The starting design is a nanobody (VHH) modelled against a Roadblock/LAMTOR2 domain-containing protein from unclassified Xanthomonadaceae. All structures here are computer models, and every effect on binding is predicted from them rather than measured.

Target sequence: MKTSLTAVDLSHIDRNTCSEAINDLLLNCDGVTAVMLALRDGHSFMERSQTQLDGGKLAAITSSLHALGATALRELRAGVLDHVLVTGSGGKLLIASIPNSDGMLILSVLSSNDARLGMVLGRTMAAAQKIGSSF

Starting nanobody: QVQLQESGGGLVQAGGSLRLSCAASGRTSSILIMGWFRQAPGTEREFVAAIGVKNGRTYYADSVKGRFTISIDKAKNTVYLQMNSLKPEDTAVYYCAANEDASIYGDYDYWGQGTQVTVSS

Modelled complex:
């Protein structure tokens, strides 16, 4: 089904809900510096940032890490992917599936080192649920 | 439906100071970010500074950090750019901009007409 992975029907996505959710993350979650909704095929759907950001690269990274995380859990019989977290000396990248999107829409949140992980995670998962409930 | 009007530009000697103002009118309640950009002849427009309208958080380009200060008077829907320790390299047309999304970089939704700042050596 490789050809079906590149055919995303964007007409069913509530863009206003997406915009509200990711604006709220960027403005009201301390330490969040960029937020992106990426498509499974590696393209950016919607992005907001406090820094100059290569959206194409972030979208490709987001879709690749999400797919690899899901594959890893499936191969290890560890269930369905909840999120991927990558931590580094300069920040954190958190990637979560959007519910009810059949894996087509993925939320990616970049945050600074001093961001509180529990807050970022909780807010990210809440934003994903809000976007998913609009389908 | 948002109009932006800059003022305060002019000629100033190197080392001097200048304060730019940007008055916003119209349907301003949807604006999340206001900021300043500048463009010298033959160059691309570059980001200078921005402020979150509701949270007051400020953002600066590295080239102006420590010298420029952005602020907002919510009662007047007016954003200010205080420019200190001016250099000839700061010579440009300065544009006020407003954004209905939370992005600091990228295309802003509304733009002013620009005000000239000239810094002589």

Residues are numbered sequentially along each chain, not by an antibody scheme. The nanobody spans a helix, a strand and a loop of the target. At the helix, its Leu32 and Ala102 rest against target Asn23 and Leu27, while its Asn55 hydrogen-bonds to the Leu27 backbone. At the strand, its Asp101 forms a salt bridge with target Arg48, and its Ile104 pairs backbone to backbone with Ser49. At the loop, its Tyr59 meets target Gln50, and its Tyr105 covers Gln50, Thr51 and Gln52.

Each mutant is made from, and compared with, the best design so far, called the reference. All swaps are in the nanobody.

## Mutant 1: I33V/G106N

I33V/G106N scores below the starting design. Ile33 in CDR1 only grazes target Leu27, and Gly106 in CDR3 has no consistent partner. The swaps shorten a hydrophobic side chain and remove a flexible glycine, but the mutant has no reliable pose to show which matters.

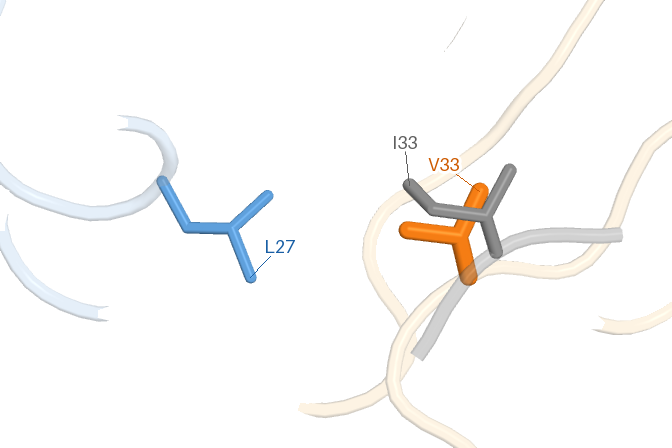
The I33V swap near target Leu27, with the old side chain in gray, the new one in orange and the target in blue. Throughout, dashed lines are the polar contacts of just the one model drawn; the text follows the consensus of the predictions, so the two can differ.

## Mutant 2: I33V/S103N

I33V/S103N is predicted to destabilize the complex. Ser103 in CDR3 lightly brushes the target strand from Glu47 to Ser49, and asparagine puts a larger amide there. The mutant cannot be placed with confidence, so this effect cannot be separated from that of shortening Ile33.

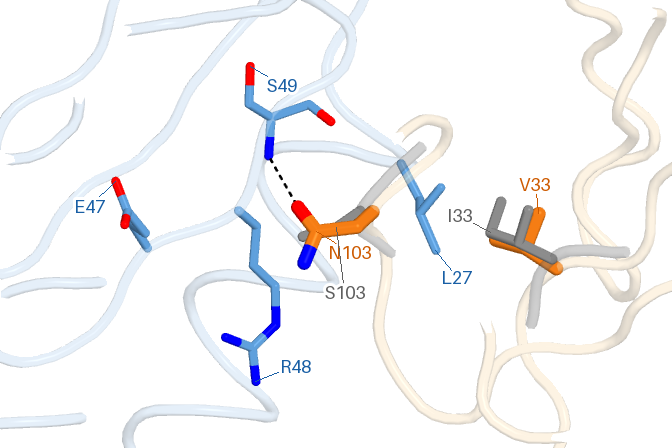
S103N and I33V with target Leu27, Glu47, Arg48 and Ser49.

## Mutant 3: S103N/G106N

Combining the CDR3 swaps as S103N/G106N is expected to hurt. Neither original residue has a firm contact to lose, and the new pose is uncertain, so the contacts offer no explanation. The result applies to this pair in the starting design, not to either swap alone.

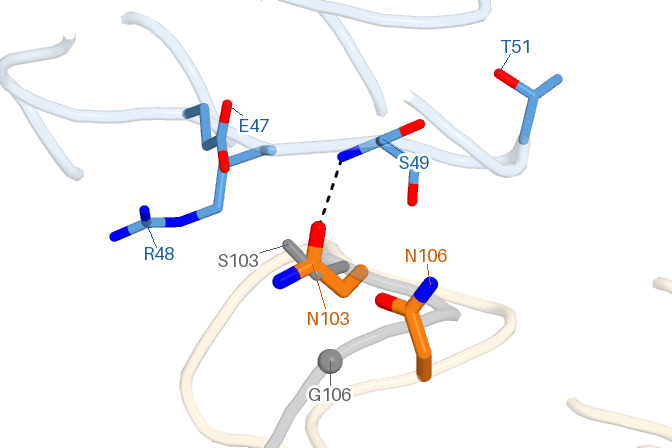
S103N and G106N with target Glu47, Arg48, Ser49 and Thr51.

## Mutant 4: L32F

The single swap L32F scores below the reference, still the starting design. Leu32 in CDR1 lies against Asn23 and Leu27 of the target helix. Phenylalanine is also hydrophobic, but broader and more rigid. It probably fits this surface less well, although no dependable pose confirms that.

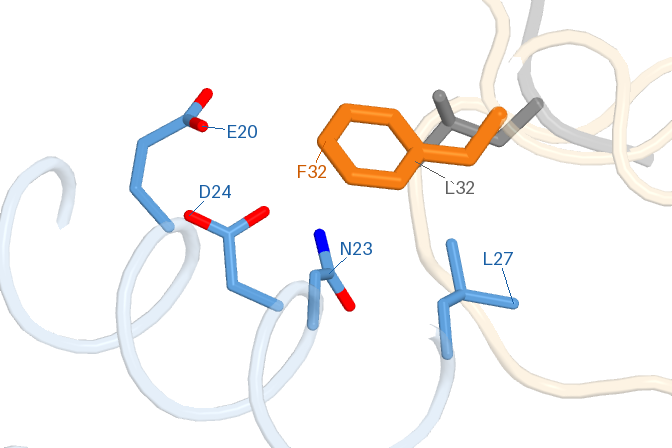
L32F beside target Glu20, Asn23, Asp24 and Leu27.

## Mutant 5: G52A/Y105V

G52A/Y105V is predicted to stabilize the complex and becomes the reference. In CDR2, Ala52 adds a methyl group that just reaches target Leu27, where glycine had no lasting contact. In CDR3, Val105 keeps the tyrosine's packing against target Gln50 and Thr51 but gives up Gln52. Nanobody Tyr59 also loses its hydrogen bond to Gln50. A compact side chain may suit the target loop, or alanine may steady CDR2, but neither swap can be credited alone.

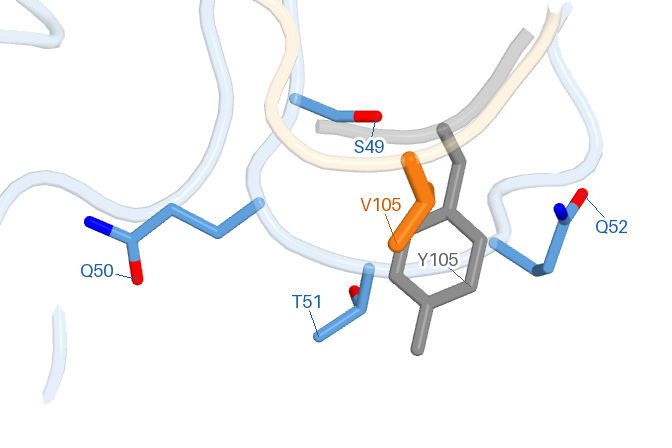
Y105V against target Ser49, Gln50, Thr51 and Gln52.

## Mutant 6: S103N

On its own, S103N scores above the new reference and is carried forward. Ser103 by now hydrogen-bonds to the backbone of target Ser49. Asparagine keeps that bond and also lies against Arg48, so its extra reach plausibly improves the fit along the strand. Elsewhere, nanobody Ile33 settles onto target Leu27, while Asp101 loses its salt bridge to target Arg48. The contrast with mutants 2 and 3 suggests that the accompanying residues matter.

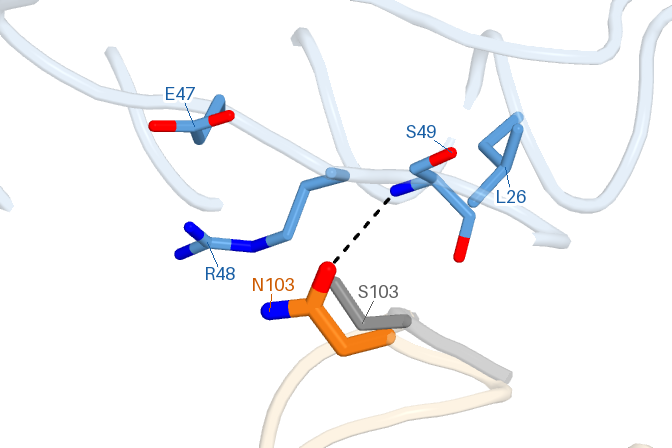
S103N with target Leu26, Glu47, Arg48 and Ser49.

## Mutant 7: L32Y/I104S

L32Y/I104S is expected to hurt badly, and yields no trustworthy pose. Tyrosine puts a ring where leucine meets the target helix, echoing L32F. Serine removes the hydrocarbon bulk that Ile104 lays against target Gln50. It could still make the backbone bond to Ser49, but may support it less well. Either change could contribute.

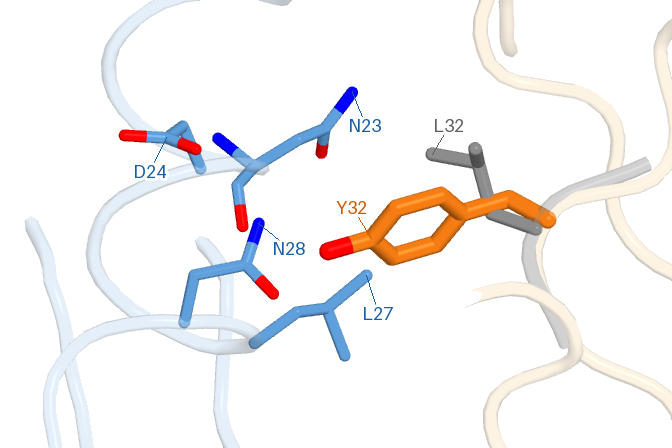
L32Y laid onto the reference pose, near target Asn23, Asp24, Leu27 and Asn28.

## Mutant 8: Y59R/D101E

Y59R/D101E scores far below the reference. In CDR2, Arg59 trades the tyrosine's packing against target Gln50 for a hydrogen bond to that residue's backbone. In CDR3, Glu101 stays against target Arg48 and restores the salt bridge. New polar contacts are evidently no guarantee of improvement. Losing the ring, or having to order longer, flexible side chains, may outweigh them.

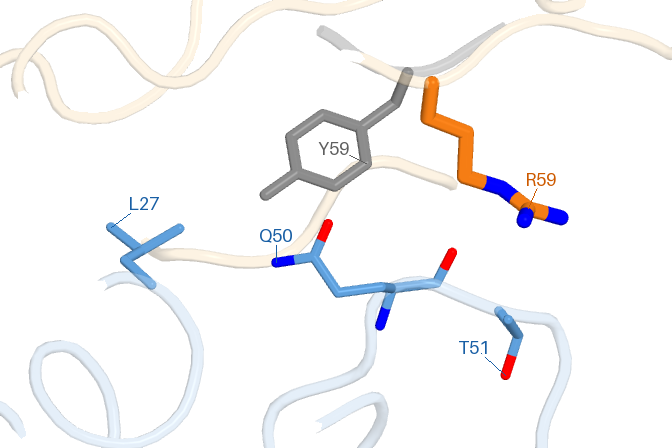
Y59R with target Leu27, Gln50 and Thr51.

## Mutant 9: A52M/Y59Q

A52M/Y59Q is predicted to destabilize the complex greatly. Methionine needs much more room than Ala52, which only skims target Leu27, and glutamine removes the ring lying against target Gln50. Crowding and lost aromatic packing are both plausible causes, but the pose is too uncertain to decide between them.

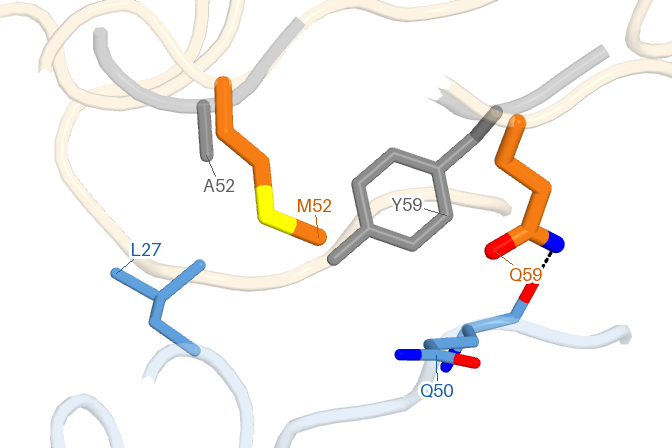
A52M and Y59Q with target Leu27 and Gln50.

## Mutant 10: N103D/V105S

The pair N103D/V105S is expected to hurt. Asp103 retains the asparagine's contacts with target Arg48 and Ser49 while adding a negative charge. Val105, which in this reference touches target Gln50, Thr51 and Gln52, gives way to a serine that packs only against Thr51 and hydrogen-bonds to the Gln50 and Gln52 backbones. Those bonds may not repay the lost packing and the cost of stripping water from more polar groups.

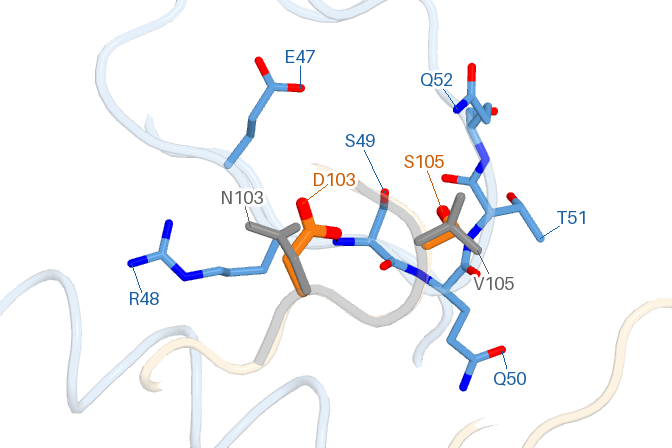
V105S and N103D along target residues Glu47 to Gln52.

## Mutant 11: I33A/N103K

With I33A/N103K, the design scores far below the reference and has no convincing pose. Alanine cuts back the side chain that rests on target Leu27. Lysine replaces the amide bonded to target Ser49 and could bring a positive charge close to Arg48. Lost packing and charge repulsion are reasonable but unconfirmed explanations.

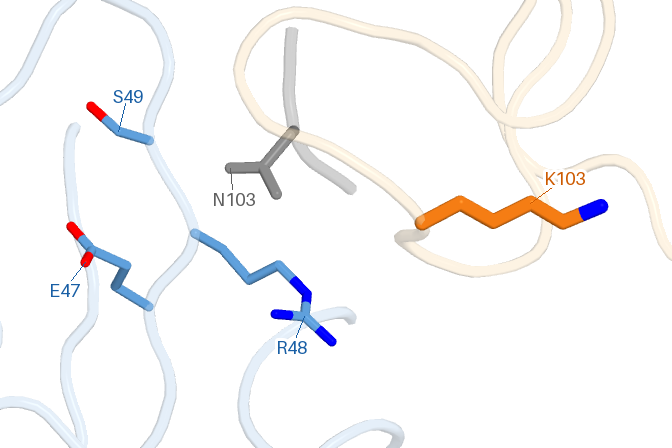
N103K laid onto the reference pose, beside target Glu47, Arg48 and Ser49.

## Mutant 12: Y59F/D101G

Y59F/D101G is predicted to destabilize the complex. Phe59 lacks the hydroxyl but still lies against target Gln50. Gly101 makes only glancing contact with target Asn23 and Arg48, whereas aspartate packed against the arginine. The contacts point toward the glycine, which may also loosen CDR3.

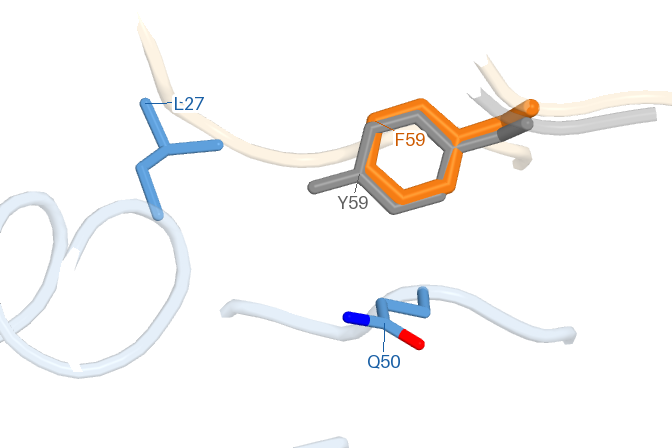
Y59F with target Leu27 and Gln50.

## Mutant 13: N55Q

N55Q scores about level with the reference and is not kept. Asn55 in CDR2 hydrogen-bonds to target Asn28 and the Leu27 backbone. The longer glutamine keeps the bond to Asn28 and adds packing there, but loses the backbone bond, and nanobody Ile33 no longer rests on Leu27. Gains and losses at this end of the helix appear to cancel.

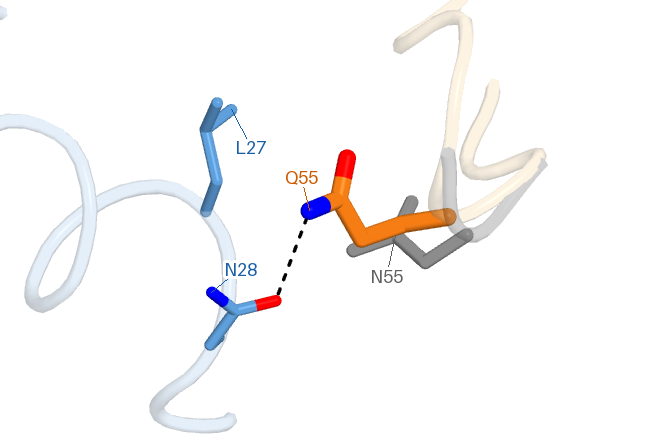
N55Q beside target Leu27 and Asn28.

## Mutant 14: Y59F/D101N

Y59F/D101N is expected to make little difference, so the reference stands. Phe59 preserves the packing against target Gln50, as Asn101 does against Arg48. Nanobody Arg57 gains a hydrogen bond to the target Leu26 backbone, while Leu32 and Val105 lose their packing with target Leu27 and Gln52, respectively. Only position 101 distinguishes this from mutant 12, suggesting that a side chain against Arg48 is useful even without a charge.

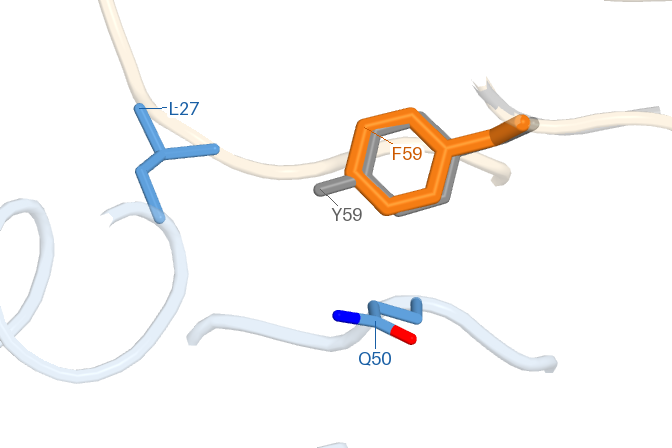
Y59F near target Leu27 and Gln50.

## Mutant 15: A102Y/I104N

A102Y/I104N is predicted to destabilize the complex severely. Ala102 nestles against target Asn23, Leu26 and Leu27, with its backbone bonded to Asn23, and a tyrosine probably cannot fit there. Asparagine at 104, like the earlier serine, makes a hydrophobic position beside target Gln50 polar. No reliable pose emerges to apportion the loss.

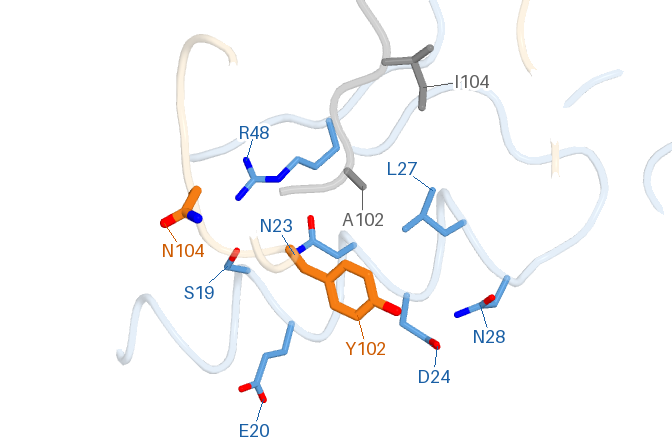
A102Y and I104N laid onto the reference pose, with target residues including Asn23, Leu27 and Arg48.

## Mutant 16: G106N/D109S

G106N/D109S is expected to help, and both CDR3 swaps are kept. Asn106 hydrogen-bonds to target Gln52, giving this position a partner that glycine lacked. Position 109 has no persistent target contact before or after. Nanobody Asp101 regains its salt bridge to target Arg48, while Val105 slips off target Gln52. The new hydrogen bond is the most direct explanation, but an indirect effect of Ser109 is possible, especially as G106N was part of losing pairs in the starting design.

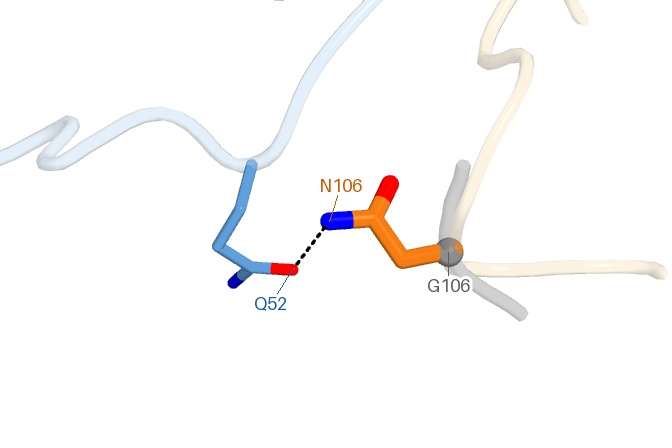
G106N beside target Gln52.

## The final design

Mutant 16 is the best design overall. It carries G52A/S103N/Y105V/G106N/D109S and scores far above the start. Its interface, predicted with moderate confidence, also includes a salt bridge from nanobody Arg57 to target Asp30.

Final sequence: QVQLQESGGGLVQAGGSLRLSCAASGRTSSILIMGWFRQAPGTEREFVAAIAVKNGRTYYADSVKGRFTISIDKAKNTVYLQMNSLKPEDTAVYYCAANEDANIVNDYSYWGQGTQVTVSS

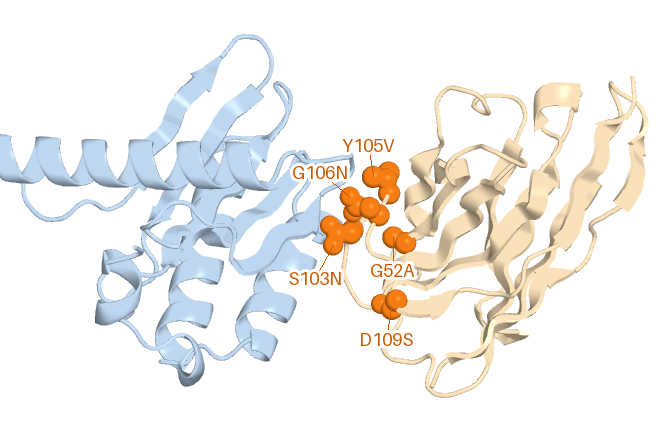
The final complex, with the target in pale blue, the nanobody in pale orange and the side chains that differ from the start as orange spheres.

## What this target wants

Against the target helix around Asn23 and Leu27, the predictions favor a binder with closely fitting aliphatic side chains: leucine at 32, isoleucine at 33, and alanine at 52 and 102. Either asparagine or glutamine serves at 55.

Along the target strand, they favor binder Asn103, which both touches Arg48 and bonds to the Ser49 backbone, flanked by aspartate or asparagine at 101 and a backbone-paired isoleucine at 104. At the target loop from Gln50 to Gln52, they favor an aromatic ring at 59, a compact valine at 105 and, in the company of Ser109, a hydrogen-bonding asparagine at 106.

The predictions argue against a ring at 32 and glycine at 101. Less certainly, because the evidence comes from paired swaps, they disfavor bulk at 52 or 102, a shorter side chain at 33, a charge at 103, and polar replacements for the packing side chains at 59, 104 and 105. Polar contacts seem to pay best when they add to good packing rather than replace it.